# Nanobody recognition of a DUF7684 protein

The target is a DUF7684 domain-containing protein from Burkholderiales.

Target sequence: MSYSGKIVLFSASGYRPERDDVFLRDLLAARIELFCAVGVDAEKWEDALDWICIGEDELGEYVIVTTAHKDESLAEVVAFAEAFETRVPHSVQVVHR

Starting nanobody, numbered sequentially along the chain: QVQLQESGGGLVQAGGSLTLSCAVSGLDFSNALMGWFRQAPGKEREFVAAISITTGSIYYTDSVKGRFTISRDNAKNTVFLQMNSLKPEDTAVYYCAARAKVYYGGYSYYEPNLYWGQGTQVTVSS

A model of the two together, with the target as the first chain:
Amino acid sequence: MSYSGKIVLFSASGYRPERDDVFLRDLLAARIELFCAVGVDAEKWEDALDWICIGEDELGEYVIVTTAHKDESLAEVVAFAEAFETRVPHSVQVVHR
Amino acid sequence: QVQLQESGGGLVQAGGSLTLSCAVSGLDFSNALMGWFRQAPGKEREFVAAISITTGSIYYTDSVKGRFTISRDNAKNTVFLQMNSLKPEDTAVYYCAARAKVYYGGYSYYEPNLYWGQGTQVTVSS
């Protein structure tokens, strides 16, 4: 599956490394520009992708902008992501986990 | 100005232990992502361990799991790396690194820059 450069992750059940780290590594490999986490464990999702960026891509050579949205609805986070300025234009892609 | 000061490096025999410390000033430690990296002669700097001060989440590279432990003392704005069962392959300059998390209305994000310490030498003899 190809990923947009803007990902909004809606987390219904929380971050689980054994399930989710492959997905996060795929996002880094795709060189996405923005990752916005909303829902359960939003800050843990944010932290996990940051760790993968700095640990997998030595010295964090490629940096994904990561955000965690604890008190916002999915619709509010999508609007945030749509307005976020990236190097090239991207549509927002919502991923449910 | 953000400053990270490592200490605790030295010469140790294989199988031995060392504890590294990193004292942090100039950033809000309570909102930091803290990490350790190392660089052996002739190699690229590599990730070792990290701790999110806000969530308590901890991550290790595979080669150190079970041997190294990252921890913190929030009152002293300090992170530690306890290194046990040291091997000659662990010989490197160890660097502390930090990223600041910013809270912004209803969300948070990490600033893109990493801050780096000057490094402390760890040498493991056989």

All structures and effects described here are computational predictions of the binding interface, not measurements.

## 1. S52N and P112Y

In the starting binder, the first template, S52 of CDR2 hydrogen-bonds to target D47, and P112 of CDR3 grazes target V63. Replacing both is computed to be unfavorable, and the template stands. The mutant has no reliable pose. Asparagine may fit the serine's hydrogen bond poorly, or losing proline may loosen the loop.

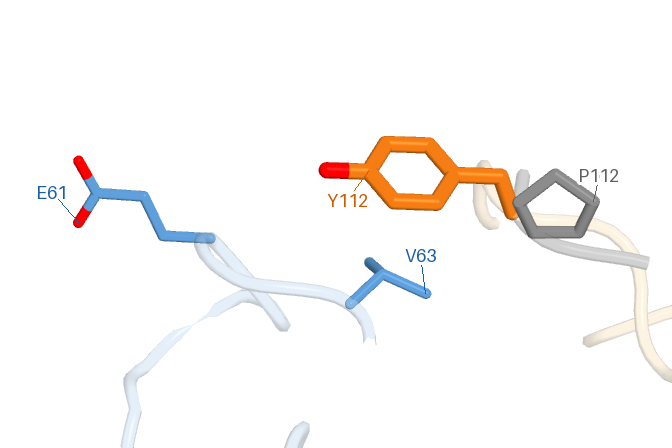
P112Y on the template's pose near target E61 and V63, with the old side chain gray, the new one orange and target residues blue. In every panel, a dashed line is a polar contact in that particular model; the text goes by what most predictions agree on, which may be fewer bonds.

## 2. I58P and L114W

Binder I58 in CDR2 makes no lasting target contact, while L114 in CDR3 rests against target I54. The pair of mutations is computed to be unfavorable and is dropped. With the complex uncertain, plausible causes are a strand distorted by proline and a tryptophan too large for its site.

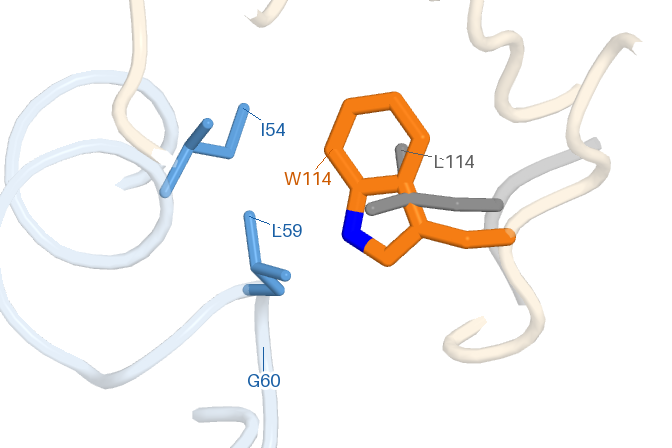
L114W near target I54, L59 and G60.

## 3. S108P, Y110D and L114I

In CDR3, S108 hydrogen-bonds to target E46 and pairs its backbone with target A68. Binder Y110 lies against target E46, D47 and D50, hydrogen-bonding to D47, and L114 meets target I54. The computed effect is unfavorable, so the template is unchanged. No placement is dependable. Proline lacks an amide hydrogen for backbone pairing, and aspartate would face like charges; either could be responsible.

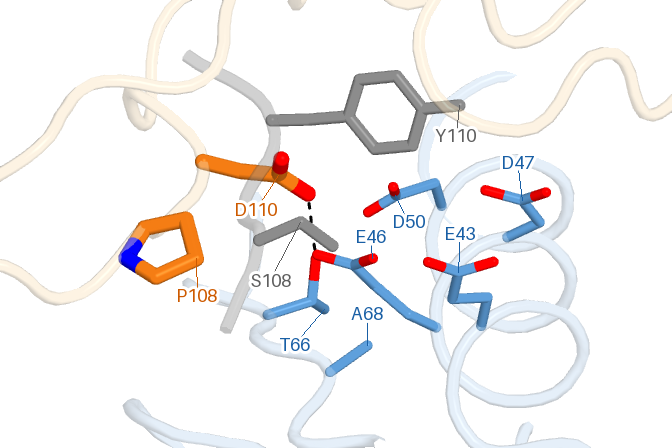
Y110D and S108P with target E46, D47, D50 and A68.

## 4. S57E, Y109Q and L114S

Binder S57 only brushes target K44. Binder Y109 contacts target T67 and makes a backbone hydrogen bond to target E46, while L114 sits on target I54. This mutant is computed to be favorable and becomes the template.

E57 now lies against target K44, a complementary charge, Q109 spans target V65 and T67, and S114 largely withdraws from target I54. Binder Y110 gains a backbone hydrogen bond with target T66. In the framework, E44 no longer sits close to the like-charged target E58, although F47 leaves target G55. Better charge matching and backbone pairing probably contribute, but no single mutation can be credited.

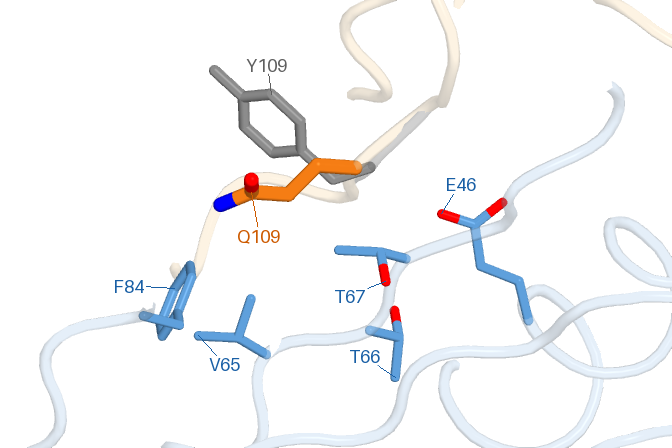
Y109Q with target E46, V65, T66 and T67.

## 5. Y103P and S114N

The CDR3 residue Y103 both contacts and hydrogen-bonds to target E43, whereas S114 skims target I54. Changing them is computed to be strongly unfavorable, and neither mutation is kept. The binder cannot be placed with confidence. Proline removes the hydrogen-bonding hydroxyl and constrains the loop, which may matter more than the modest change at 114.

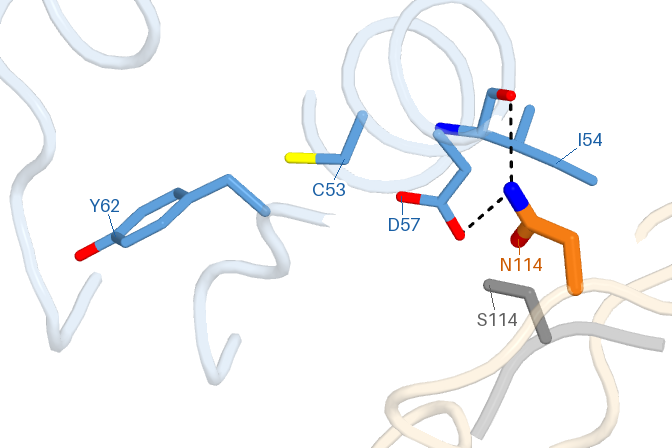
S114N near target C53, I54, D57 and Y62.

## 6. E57S, Y107L and S114N

Binder E57 leans on target K44, Y107 lies across target T67, H69 and F80, and S114 is marginal to target I54. The result is computed to be highly unfavorable; the template remains. No credible pose emerges. Leucine may be a poor substitute for a flat ring beside histidine and phenylalanine, though the lost charge at 57 and the recurring S114N could also contribute.

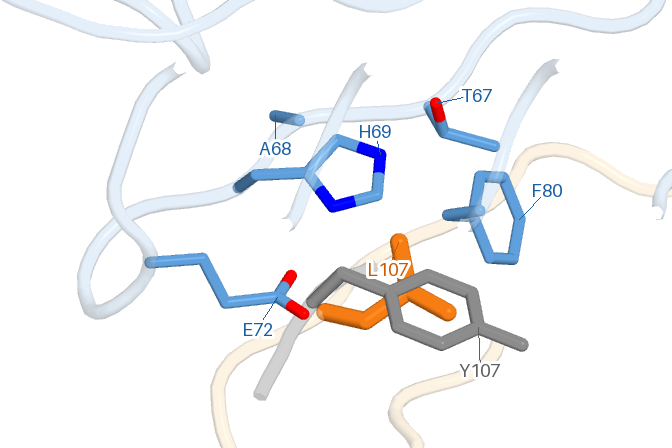
Y107L with target T67, H69 and F80.

## 7. I53M and G106K

Binder I53 in CDR2 has no consistent partner, and G106 in CDR3 lightly touches the target from A68 to E72. Together the mutations are computed to be favorable, and both carry forward.

M53 still has no steady contact. K106 makes a backbone hydrogen bond with target K70 and rests on target E72. A positive side chain should suit this acidic loop, making lysine the likelier contributor, although it is not tested alone.

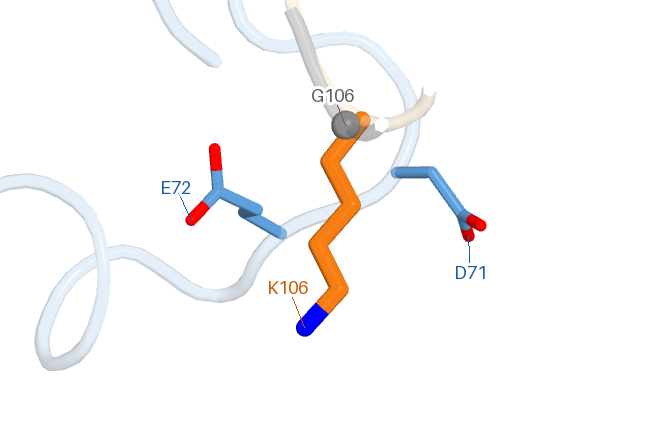
G106K beside target D71 and E72.

## 8. Y59R, K106S and Y107M

Binder Y59 contacts target W51, K106 engages target K70 and E72, and Y107 covers target T67, H69 and F80. Computed to be strongly unfavorable, this combination is discarded.

The pose shifts. R59 still meets target W51, but S106 loses its partners and M107 moves to target A83. Binder E57 loses its salt bridge with target K44, and new contacts, including binder L33 on target I54, do not compensate. Residues 106 and 107 may together hold CDR3 in register.

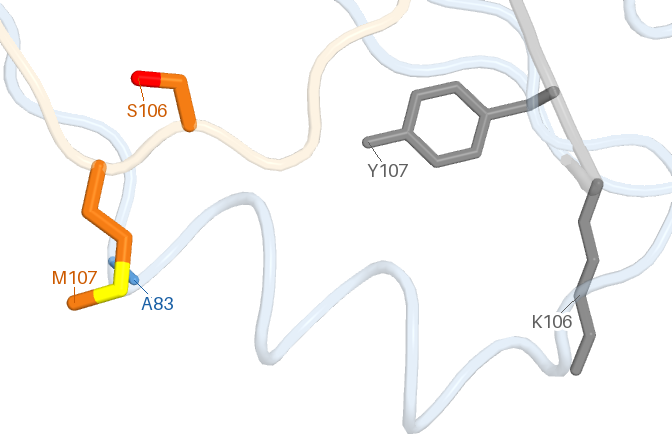
Y107M and K106S near target A83, with the old binder laid onto the new pose.

## 9. K106G and Q109Y

These mutations restore starting residues where binder K106 meets target K70 and E72 and binder Q109 meets target V65 and T67. The reversion is computed to be markedly unfavorable, so lysine and glutamine stay.

G106 only grazes the target loop, and Y109 contacts target T67 without V65. Binder Y110 loses its backbone bond with target T66, and Y103 its packing on target E43. The T66 bond appears with Q109 and disappears here, suggesting that glutamine lets the backbones align.

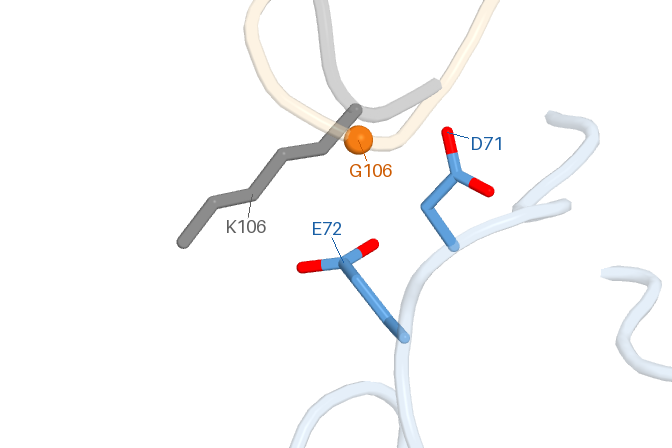
K106G beside target D71 and E72.

## 10. R99Q and K101R

In CDR3, R99 forms a salt bridge with target D50 and contacts target I54, while K101 bridges to target E43, E46 and D47. The computed outcome is strongly unfavorable, leaving the template in place.

R101 preserves the lysine's salt bridges, though binder Y103 no longer packs against target E43. Q99 still touches target I54 but, being neutral, loses the bridge to D50. That missing charge pair is the likeliest cost.

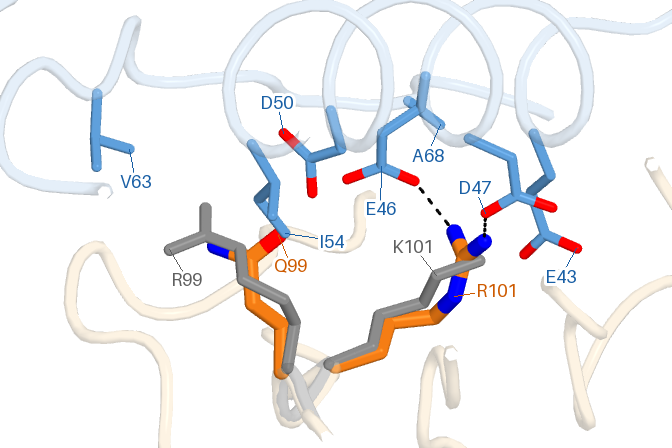
K101R and R99Q with target E43, E46, D47, D50 and I54.

## 11. D28T

Binder D28, in CDR1, has no stable contact with the target. Threonine here is computed to be favorable and enters the template. It makes no stable contact either, although framework F37 now reaches target W51. Local contacts do not explain the gain; removing a negative charge may help against an acidic target.

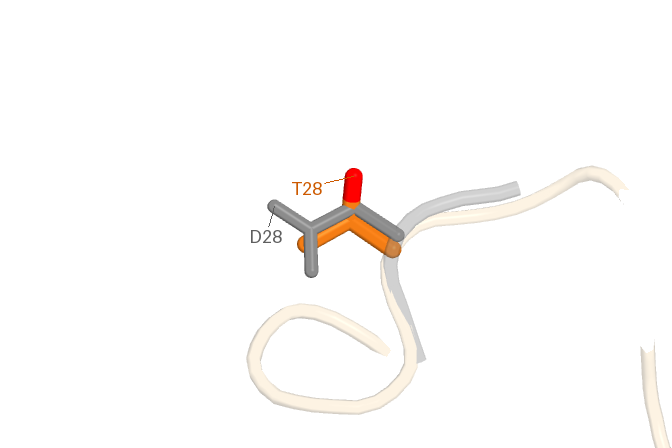
D28T, with no target residue close enough to be drawn.

## 12. G105S and Y107G

Binder G105 has no regular partner, while nearby Y107 lies on target T67, H69 and F80. This mutant is computed to be very unfavorable and is set aside. Its pose is unresolved. Removing the ring probably leaves that patch uncovered, in line with the other replacements of Y107, though each comes with further mutations.

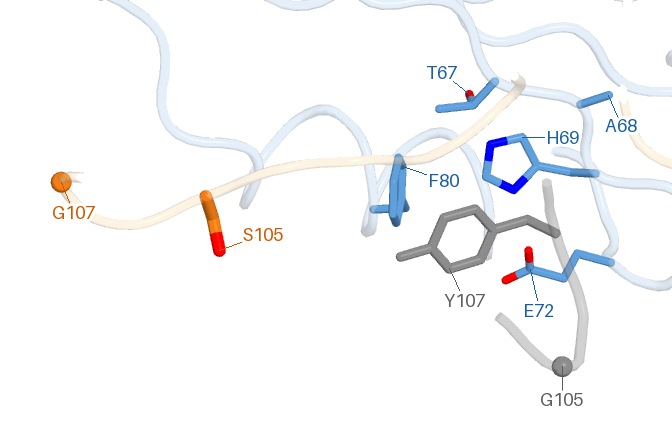
Y107G and G105S on the template's pose, near target T67, H69 and F80.

## 13. T54I

Binder T54, in CDR2, sits at the fringe of target E43 and D47. On its own, isoleucine is computed to be strongly unfavorable, and threonine is retained.

The new side chain scarcely reaches target E43, and neighboring binder T55 loses its packing on target E43 and K44 and its hydrogen bond to target D47. A larger, nonpolar group beside these carboxylates apparently disturbs the loop's fit.

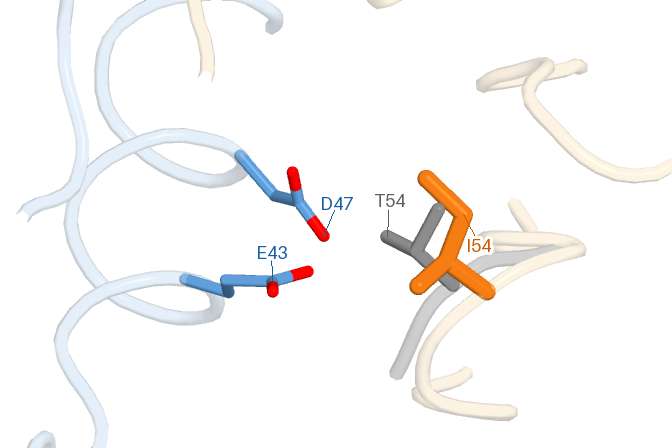
T54I with target E43 and D47.

## 14. Y103W and S108G

Binder Y103 hydrogen-bonds to target E43 and lies against it; S108 bonds to target E46 and the backbone of target A68. The double mutant is computed to be highly unfavorable and goes no further. The prediction settles on no trustworthy arrangement. Tryptophan may not reproduce tyrosine's hydrogen-bond geometry, and glycine may make the paired backbone too flexible.

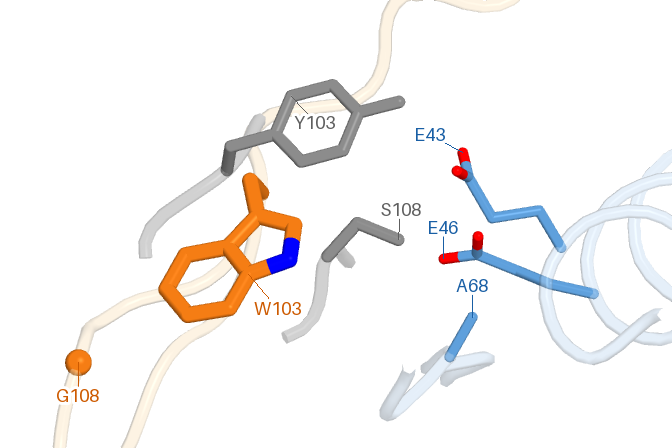
S108G and Y103W on the template's pose, near target E43, E46 and A68.

## 15. Y59W and S114R

In the current template, binder Y59 only brushes target Y15, K44 and D47, and S114 contacts target I54. Enlarging both is computed to be strongly unfavorable, so the template holds.

W59 packs against target D47 and W51, R114 stays on target I54, and binder F47 replaces F37 against target G55. These contacts do not account for the decline, and they show that added packing need not improve a design.

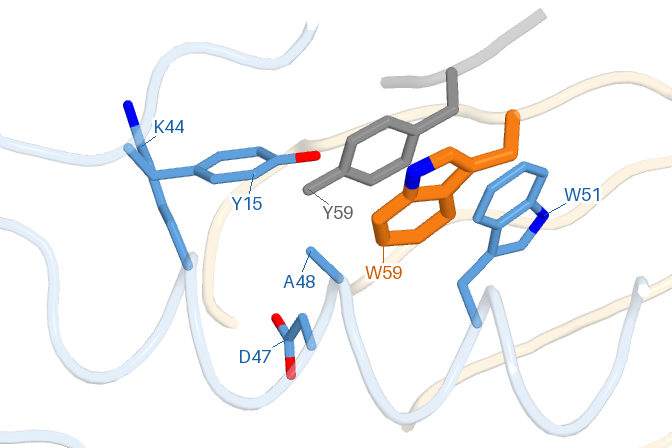
Y59W with target Y15, K44, D47 and W51.

## 16. R99D, K101Y and Q109R

Binder R99 pairs with target D50, and K101 with target E43, E46 and D47. Binder Q109 contacts target V65 and T67, with a backbone hydrogen bond to target E46. The set is computed to be sharply unfavorable and is not adopted. No convincing complex results. Reversing one positive charge and removing another probably undoes the attraction to the acidic helix, while the part played by R109 is unclear.

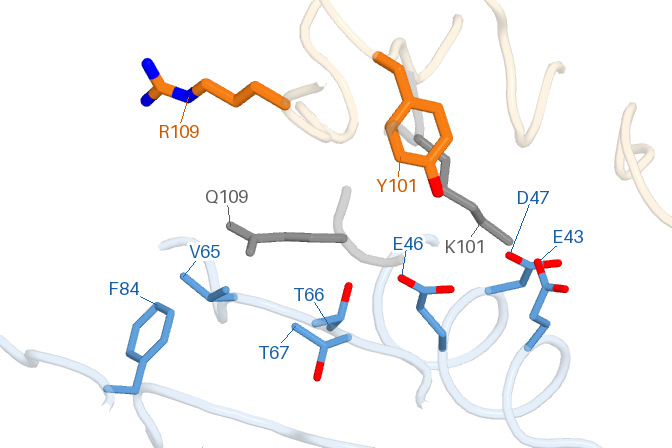
K101Y and Q109R on the template's pose, near target E43, E46, D47, V65 and T67.

## 17. G35L and T54R

Binder G35 in CDR1 is in slight contact with target W51, as T54 is with target E43 and D47. Their replacement is computed to be strongly unfavorable, and the template is kept.

R54 forms salt bridges with target E43, E46 and D47, and L35 meets target I54. However, binder L33 and F37 both lose target W51. Leucine may take up room that this tryptophan needs, or position 54 may resist larger residues, as isoleucine also suggests.

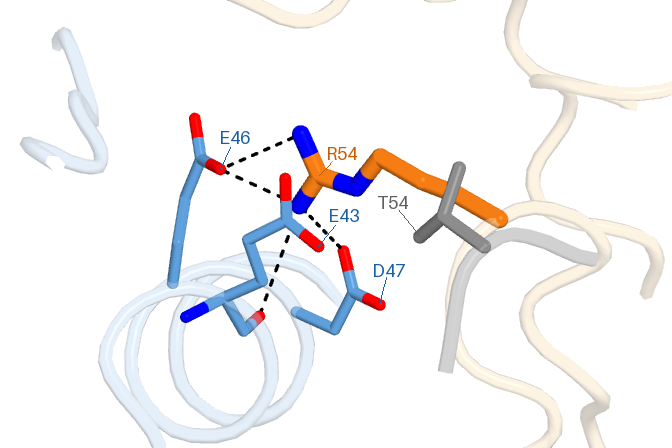
T54R with target E43, E46 and D47.

## 18. L33T and S108Y

Binder L33 in CDR1 rests on target W51, and S108 hydrogen-bonds to target E46 and the backbone of target A68. This pair is computed to be favorable and is carried forward.

T33 keeps the contact with target W51, which binder A97 now joins. Y108 retains the backbone pairing and adds packing on target E43 and K70. Binder T54 gains a hydrogen bond to target E43, and Y110 a backbone bond to target E46, while T55 loses target K44 and D47, and K101 its bridge to target E46. Broader packing plausibly outweighs these losses, though the mutations' shares cannot be separated.

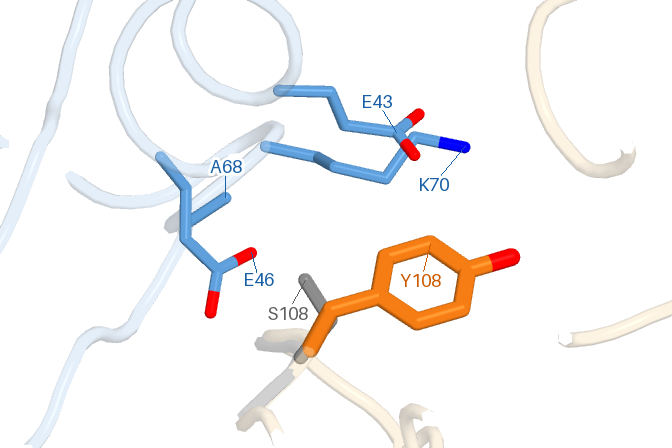
S108Y with target E43, E46, A68 and K70.

## The final design

Mutant 18 is the best overall, with a confidently predicted interface, and is computed to be far more favorable than the start. It carries D28T, L33T, I53M, S57E, G106K, S108Y, Y109Q and L114S.

Final sequence: QVQLQESGGGLVQAGGSLTLSCAVSGLTFSNATMGWFRQAPGKEREFVAAISMTTGEIYYTDSVKGRFTISRDNAKNTVFLQMNSLKPEDTAVYYCAARAKVYYGKYYQYEPNSYWGQGTQVTVSS

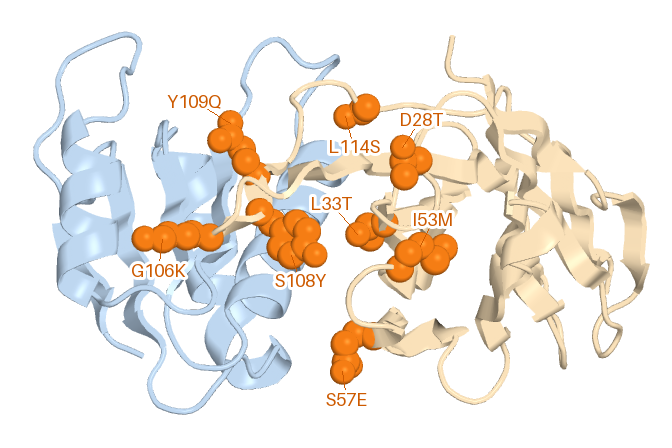
The final complex, with the target pale blue, the binder pale orange and side chains that differ from the start as orange spheres.

## What the predictions favor

Against the target's acidic helix, the predictions favor positive binder residues at 99 and 101, facing target D50, E43 and D47, with tyrosine at 110 lying alongside. Binder glutamate at 57 complements target K44, and a small polar residue at 54 suits target E43. Target W51 is best surrounded by binder T33, F37, F47, A50 and A97, with glycine kept at 35, while F37, R99 and W116 cover target I54.

Along the target's strand and following loop, CDR3 favors backbone pairing from 106, 108 and 110 to target K70, A68 and T66. The preferred side chains are lysine at 106 near target E72, tyrosine at 107 over target T67, H69 and F80, tyrosine at 108 against target E43 and K70, and glutamine at 109 on target V65 and T67.

The clearest single change to avoid is isoleucine at binder 54. Combined mutants also argue against acidic residues facing the helix, proline or glycine at 108, losing Y103 or Y107, and added bulk at 35 or 114.